# Shaping a nanobody against 5-formyltetrahydrofolate cyclo-ligase

Our target is 5-formyltetrahydrofolate cyclo-ligase from Phaeovibrio sulfidiphilus: MDKTGLRRLLRARRRTFCADHGEAAARALVPFALERFAPQGAGAVVAGYWPIPGEVDPRPLMRALEDRGYRLALPVIRDPGSSLGFRAWTFGDILEAGPCGALEPPATAQAVVPDHVLVPLLGFDRTGGRLGQGGGYYDRTLEALAGAGGQEVRTLGLAFSCQQVEGLPMEPHDRRLEAVATECGLFDCGETFLKAGAE

Our starting binder is a nanobody of 117 residues: QVQLQESGGGLVQAGGSLRLSCKASGIILSIILTTWYRQAPGKERELVALIAPGGYTDTVDSVKGRFTISRDNVQNTVYLEMNNLKPEDTAVYYCNALNAMGIVSYWGQGTQVTVSS

Modelled complex:
Amino acid sequence: MDKTGLRRLLRARRRTFCADHGEAAARALVPFALERFAPQGAGAVVAGYWPIPGEVDPRPLMRALEDRGYRLALPVIRDPGSSLGFRAWTFGDILEAGPCGALEPPATAQAVVPDHVLVPLLGFDRTGGRLGQGGGYYDRTLEALAGAGGQEVRTLGLAFSCQQVEGLPMEPHDRRLEAVATECGLFDCGETFLKAGAE
Amino acid sequence: QVQLQESGGGLVQAGGSLRLSCKASGIILSIILTTWYRQAPGKERELVALIAPGGYTDTVDSVKGRFTISRDNVQNTVYLEMNNLKPEDTAVYYCNALNAMGIVSYWGQGTQVTVSS
Repeated sequence: MDKTGLRRLLRARRRTFCADHGEAAARALVPFALERFAPQGAGAVVAGYWPIPGEVDPRPLMRALEDRGYRLALPVIRDPGSSLGFRAWTFGDILEAGPCGALEPPATAQAVVPDHVLVPLLGFDRTGGRLGQGGGYYDRTLEALAGAGGQEVRTLGLAFSCQQVEGLPMEPHDRRLEAVATECGLFDCGETFLKAGAE
Repeated sequence: QVQLQESGGGLVQAGGSLRLSCKASGIILSIILTTWYRQAPGKERELVALIAPGGYTDTVDSVKGRFTISRDNVQNTVYLEMNNLKPEDTAVYYCNALNAMGIVSYWGQGTQVTVSS
């Protein structure tokens, strides 16, 4: 099955699961996801996202991270087809419709560079392969953040367990996720990061 | 054959307590996500509480502090202890067990809880 057919299959599967179990799964994954974060955020920035229908709702996890002292951010679309920017945001702040209709922090919010990015997806495999919607925003964004020099950004995919596949068609240069959290557990996909998160 | 049997519902006065049970056969509840939902007449079904693999529990804000979910692994049963019940808690309560792969879920037939003022 090619990527277009696989996206259609997984989008439908995600949508059906989300309608029946999405809230429970989004809450249930929080303790698994938190294993990838220090108990004290110390002002580190976590970029979440504002969920569209069918996506894992990251807000239960984002609240838990804020309680640990992490700062939150949400993506903004500068131009269609470009990489995402990020603006500081906290629960209770307003959101505005951006250029593509997605909700984002207002232009007056502080631009930030995240230390951690929560990544929505359509499919994943046990090696951290990820299938996105096809617009390429997160692929370009992770590439841009890696190219900025300094620390590599930490990634965590958020998914329902039904989005796991045995193997994704990956190109040699496709960027893999470090881990994926689901309602069934945490899939630790990368070998390049230390267990304790030390520098 | 997977079966979920809810029990423990009934009529109770406001401020009272009930304990619901969801006994499973054909599936092991300790390794899957188990949830309680409720549905009042004319309303959509809503999440009440969950217990995840490994024992993590959560409840929605409207029942936080009043409802507690737990699991007995020997009896393969999940419980919902409901205290300080209010008329707005009146609903049919359903147990749901989600297959470990997340592809198939199972529902009980439901148990009626009626809270009189």

Residues are numbered sequentially along each chain, with no antibody scheme. All structures and effects on binding here come from a prediction model, not from the bench.

The site is mostly helical: the target's Phe17 to Phe32 stretch, with Ser161, Cys162 and the loop residue Glu183 nearby. The binder's Leu33, Leu47, Leu50 and Tyr56 cover the target's Ala24 and Ala28 and their neighbours, while its Asp58 forms a salt bridge with the target's Arg27. From CDR3, Leu98 and Ser105 meet the target's His21.

## Trial 1: p.Asp58Gln + p.Ser105Tyr

We begin with p.Asp58Gln + p.Ser105Tyr, and predicted binding is far weaker than at the start. No reliable pose emerges. In the binder's CDR2, glutamine removes the charge that pairs with the target's Arg27; in CDR3, a large ring replaces the serine that hydrogen-bonds to the target's His21. Either could be responsible.

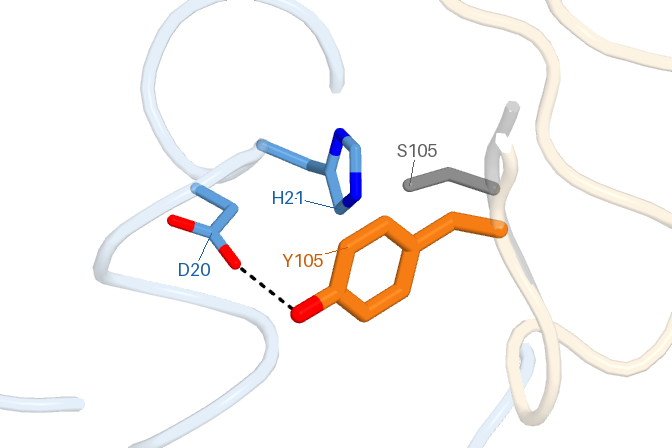
The binder's p.Ser105Tyr beside the target's Asp20 and His21, with the old side chain gray, the new one orange and target residues blue. Only one of the repeated predictions is pictured each time, with dashes for its possible hydrogen bonds; the text follows the consensus of the predictions, so the two can differ.

## Trial 2: p.Leu50Phe + p.Pro53Ala

The pair p.Leu50Phe + p.Pro53Ala scores far below the starting design, and its placement is uncertain. Both changes lie in CDR2. The binder's Leu50 rests against the target's Ala24, Arg27 and Ala28, whereas its Pro53 only grazes the target's Phe32 and Glu183. Phenylalanine may fit poorly, but losing proline could also alter the loop.

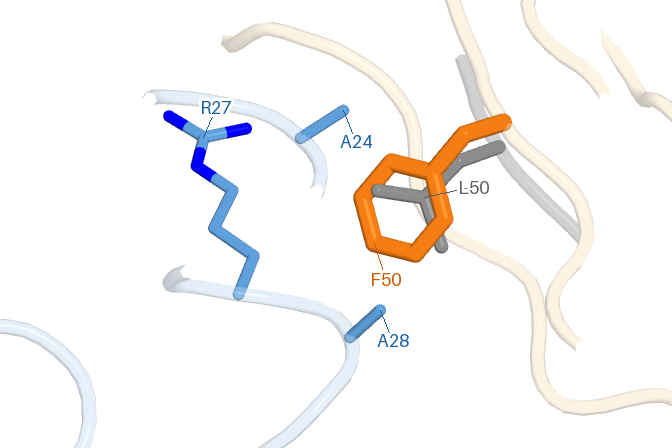
The binder's p.Leu50Phe with the target's Ala24, Arg27 and Ala28.

## Trial 3: p.Ala100Trp

With p.Ala100Trp, predicted affinity is lower. This CDR3 alanine lightly brushes the target's Ser161 and Cys184. The tryptophan makes a backbone hydrogen bond to Ser161, yet its ring finds no steady packing. The contacts leave the decline unexplained, and we keep alanine.

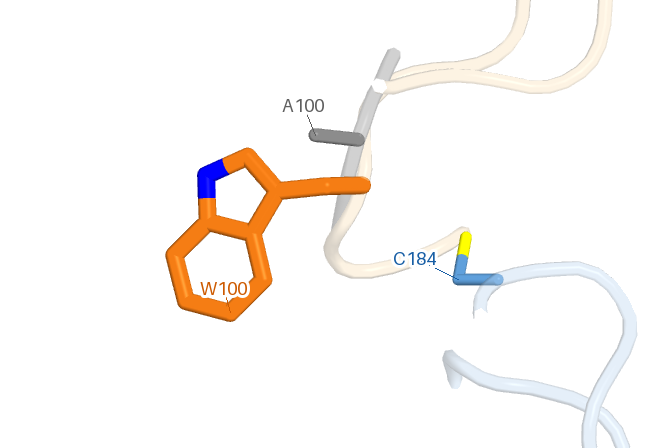
The binder's p.Ala100Trp near the target's Cys184.

## Trial 4: p.Leu33Ala + p.Tyr56His

Next, p.Leu33Ala + p.Tyr56His comes out far behind in the prediction, without a dependable binding geometry. The binder's Leu33, in CDR1, covers the target's Ala24, Ala28 and Glu183; its Tyr56, in CDR2, lies on the target's Ala28 and Pro31. Both replacements are smaller, so together they probably strip away nonpolar contact around the target's Ala28.

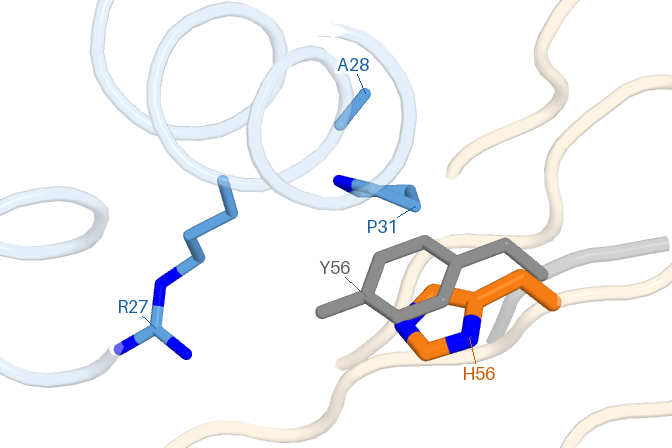
The binder's p.Tyr56His, laid onto the earlier design's pose, with the target's Arg27, Ala28 and Pro31.

## Trial 5: p.Leu50Glu

On its own, p.Leu50Glu is predicted to be severely damaging, and the model cannot settle on a pose. You might expect glutamate to suit the target's Arg27. But the leucine also covers the target's Ala24 and Ala28, and burying a charge against methyl groups is likely to be costly.

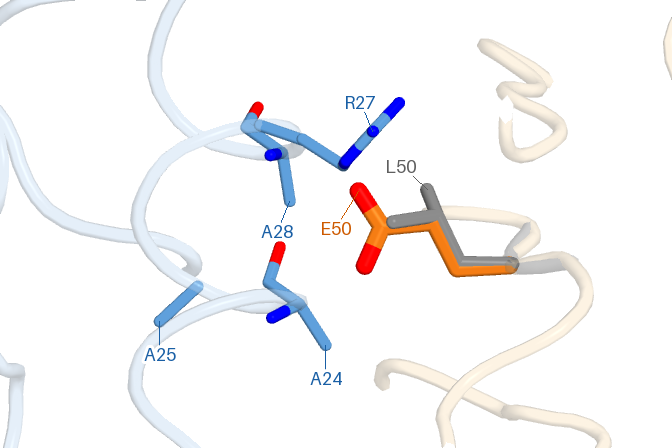
The binder's p.Leu50Glu, laid onto the earlier design's pose, with the target's Ala24, Ala25, Arg27 and Ala28.

## Trial 6: p.Leu50Tyr

For p.Leu50Tyr, predicted binding is much weaker, again with no trustworthy pose. Taken with glutamate, and more cautiously with phenylalanine, this suggests that the space over the target's Ala24 and Ala28 suits leucine in both shape and nonpolar character.

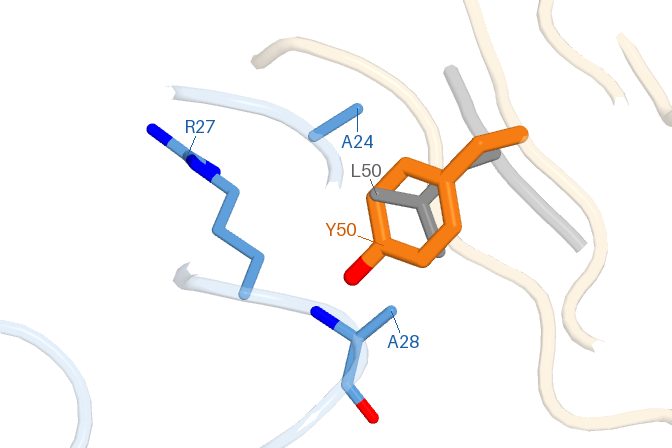
The binder's p.Leu50Tyr against the target's Ala24, Arg27 and Ala28.

## Trial 7: p.Leu33Phe + p.Asn96Arg

The combination p.Leu33Phe + p.Asn96Arg scores far below the starting design and cannot be placed with confidence. Phenylalanine enlarges the binder's contact with the target's alanines, while arginine replaces a CDR3 asparagine that just reaches the target's His21. Crowding is plausible at either position.

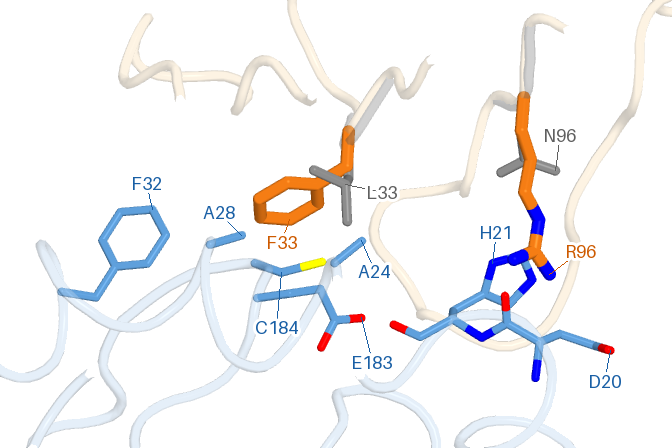
The binder's p.Leu33Phe + p.Asn96Arg, laid onto the earlier design's pose, with target residues including His21, Ala24, Ala28 and Glu183.

## Trial 8: p.Leu33Val

Predicted affinity is far lower with p.Leu33Val, and the pose becomes unreliable. Valine is nonpolar too, but shorter and branched nearer the backbone, so it may fail to span the target's Ala24, Ala28 and Glu183. With alanine and phenylalanine also faring badly, albeit in pairs, a close shape requirement seems likely. The starting sequence is still the best design so far.

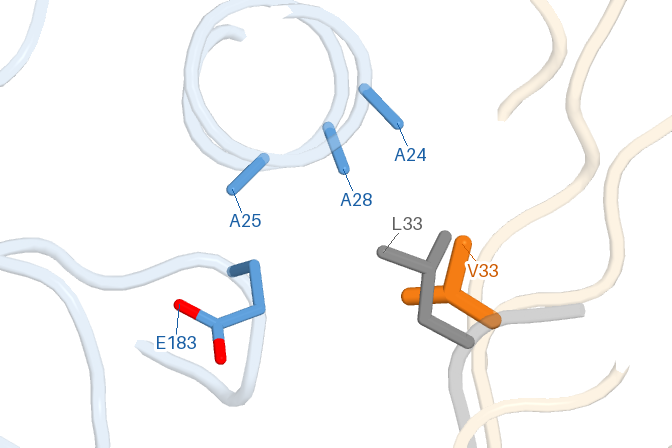
The binder's p.Leu33Val with the target's Ala24, Ala25, Ala28 and Glu183.

## Trial 9: p.Pro53Phe + p.Asn99Asp

Now p.Pro53Phe + p.Asn99Asp comes out ahead in the prediction. Where the binder's proline only skims the target's Phe32, phenylalanine packs against it. In CDR3, Asn99 has no steady partner, and aspartate makes only a glancing contact with the target's Cys184. The aromatic pairing is the more obvious explanation, though the changes are not separated. We carry both forward.

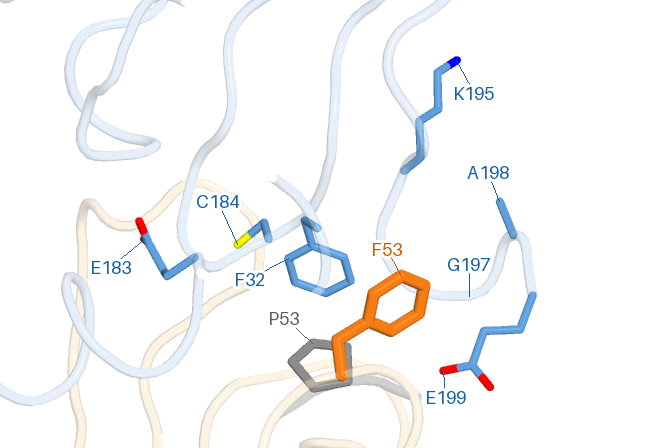
The binder's p.Pro53Phe with target residues including Phe32, Glu183 and Cys184.

## Trial 10: p.Asn96Tyr

Against the new best design so far, p.Asn96Tyr is predicted to be highly damaging. Unlike the asparagine, tyrosine both hydrogen-bonds to the target's His21 and packs against it. But the binder's Ser105 loses its bond to that histidine, and its Leu98 loses a contact it now has with the target's Glu183. The ring apparently gains its contacts at its neighbours' expense.

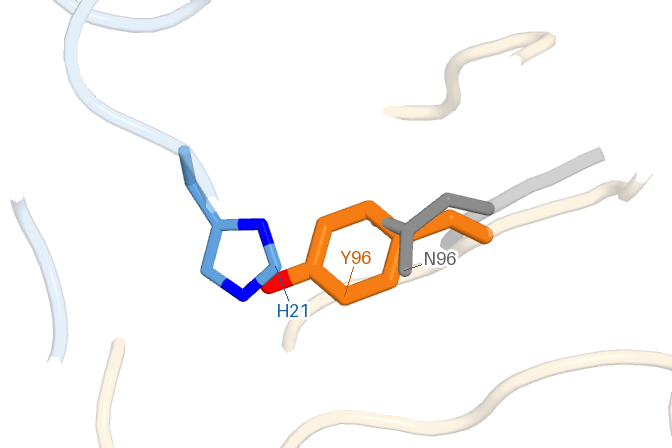
The binder's p.Asn96Tyr beside the target's His21.

## Trial 11: p.Phe53Tyr + p.Ile103Leu

With p.Phe53Tyr + p.Ile103Leu, predicted binding is stronger. Tyrosine preserves the ring contact with the target's Phe32. In CDR3, isoleucine hardly reaches the target's Cys162, whereas leucine settles against both Cys162 and Arg13. Moving the branch outward may improve the fit, although this trial cannot divide the credit. Both changes stay.

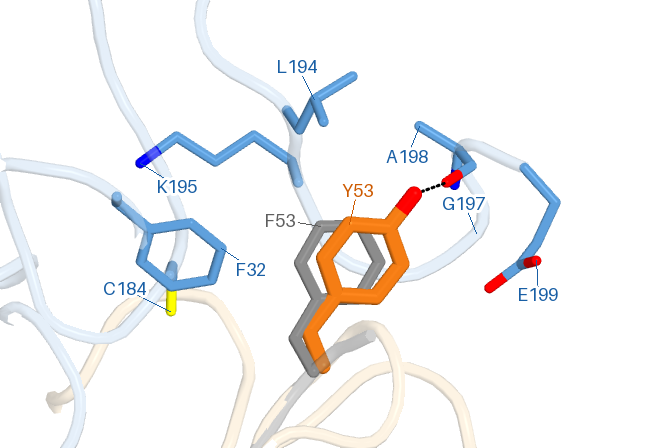
The binder's p.Phe53Tyr with target residues including Phe32, Cys184 and Leu194.

## Trial 12: p.Asp58Gly + p.Leu98Val

The pair p.Asp58Gly + p.Leu98Val scores far below the best design so far, with no convincing pose. Glycine abolishes the salt bridge to the target's Arg27, and valine shortens the side chain lying on the target's Phe17, His21 and Glu183. Both trials that remove the binder's Asp58 fare badly, but each includes another change.

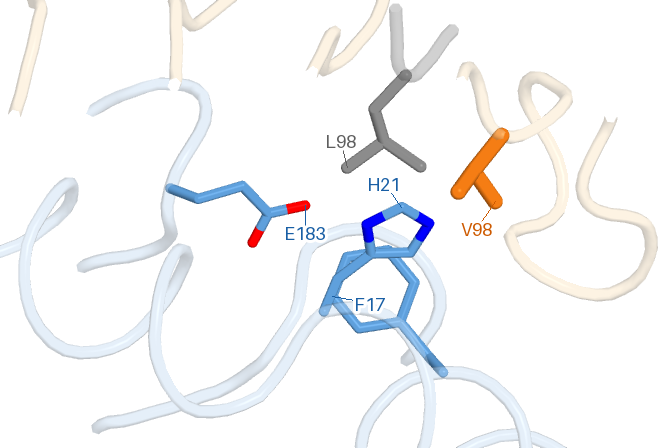
The binder's p.Leu98Val with the target's Phe17, His21 and Glu183.

## Trial 13: p.Ile31Thr + p.Ser105Asp

Here p.Ile31Thr + p.Ser105Asp is predicted to be tolerated, scoring about level. The binder's position 31, in CDR1, has no steady contact before or after. Aspartate keeps the hydrogen bond to the target's His21 and adds packing, but brings negative charge near the target's Asp20. These effects may cancel, and neither change is kept.

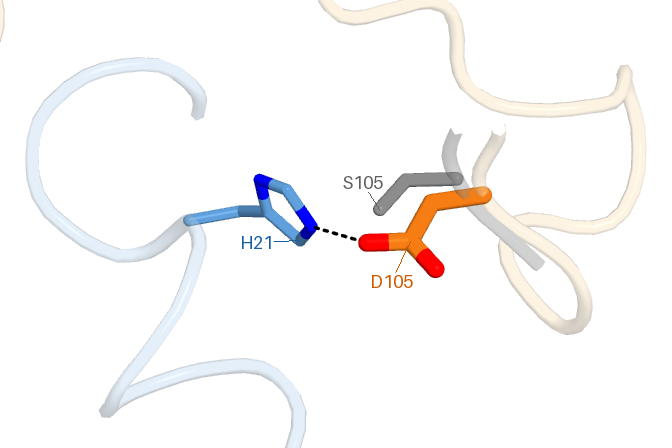
The binder's p.Ser105Asp beside the target's His21.

## Trial 14: p.Met101Ser

Predicted affinity is higher with p.Met101Ser. In the best design so far, this CDR3 residue hydrogen-bonds to the target's Cys162, backbone to backbone, and serine does the same. The contacts do not account for the gain; perhaps a small polar side chain suits the loop better. We keep serine.

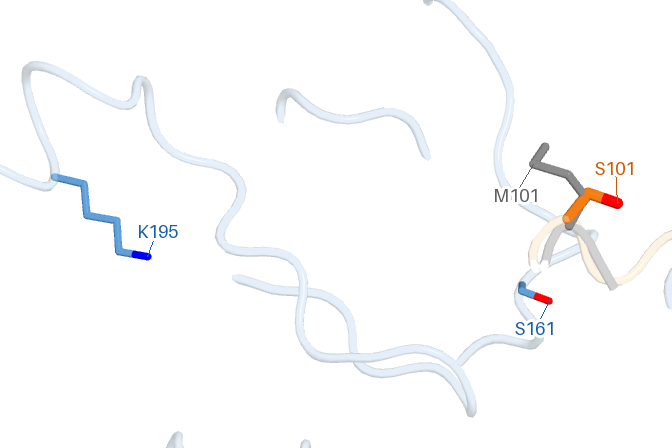
The binder's p.Met101Ser with the target's Ser161 and Lys195.

## Trial 15: p.Ile31Leu + p.Tyr53Phe

With p.Ile31Leu + p.Tyr53Phe, predicted binding is essentially unchanged, and we keep neither. The binder's position 31 still lacks a steady partner, and either ring at 53 lies against the target's Phe32. The hydroxyl therefore seems dispensable, which points toward Leu103 as the source of the gain in trial 11.

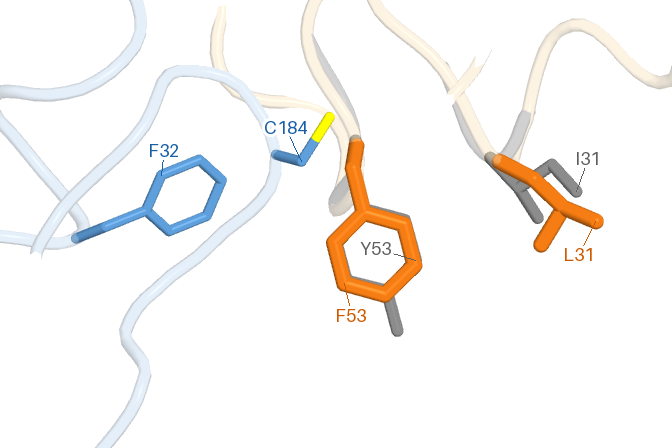
The binder's p.Ile31Leu + p.Tyr53Phe with the target's Phe32 and Cys184.

## The resulting design

The overall best comes from trial 14 and carries p.Pro53Tyr + p.Asn99Asp + p.Met101Ser + p.Ile103Leu: QVQLQESGGGLVQAGGSLRLSCKASGIILSIILTTWYRQAPGKERELVALIAYGGYTDTVDSVKGRFTISRDNVQNTVYLEMNNLKPEDTAVYYCNALDASGLVSYWGQGTQVTVSS

Its predicted binding is far stronger than at the start, and its interface is modelled with confidence.

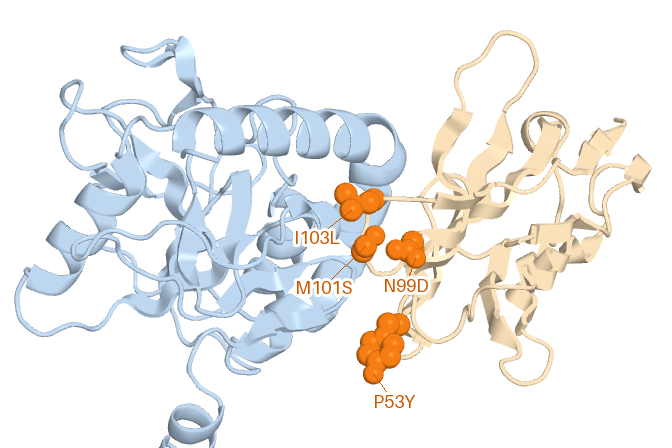
The final complex, with the target pale blue, the binder pale orange and side chains that differ from the start as orange spheres.

## What this target wants

The predictions favor leucines at binder positions 33 and 50, fitted over the target's Ala24 and Ala28. Around them, they favor keeping Tyr56 on the target's Pro31, Asp58 against its Arg27 and Leu98 on its Phe17 and His21, though these were changed only in pairs. The binder's framework Tyr37 and Leu47 also touch this helix but remain untested.

The modelled gains come around that core: an aromatic ring at binder position 53 for the target's Phe32, leucine at 103 for its Arg13 and Cys162, and serine at 101, where the backbone makes the contact. A small hydrogen-bonding side chain at 105 suits the target's His21.

The predictions argue against shortening Leu33, putting a charge or a ring at 50, and adding bulk at 96 or 100. A new contact may be worth little if it displaces those already there.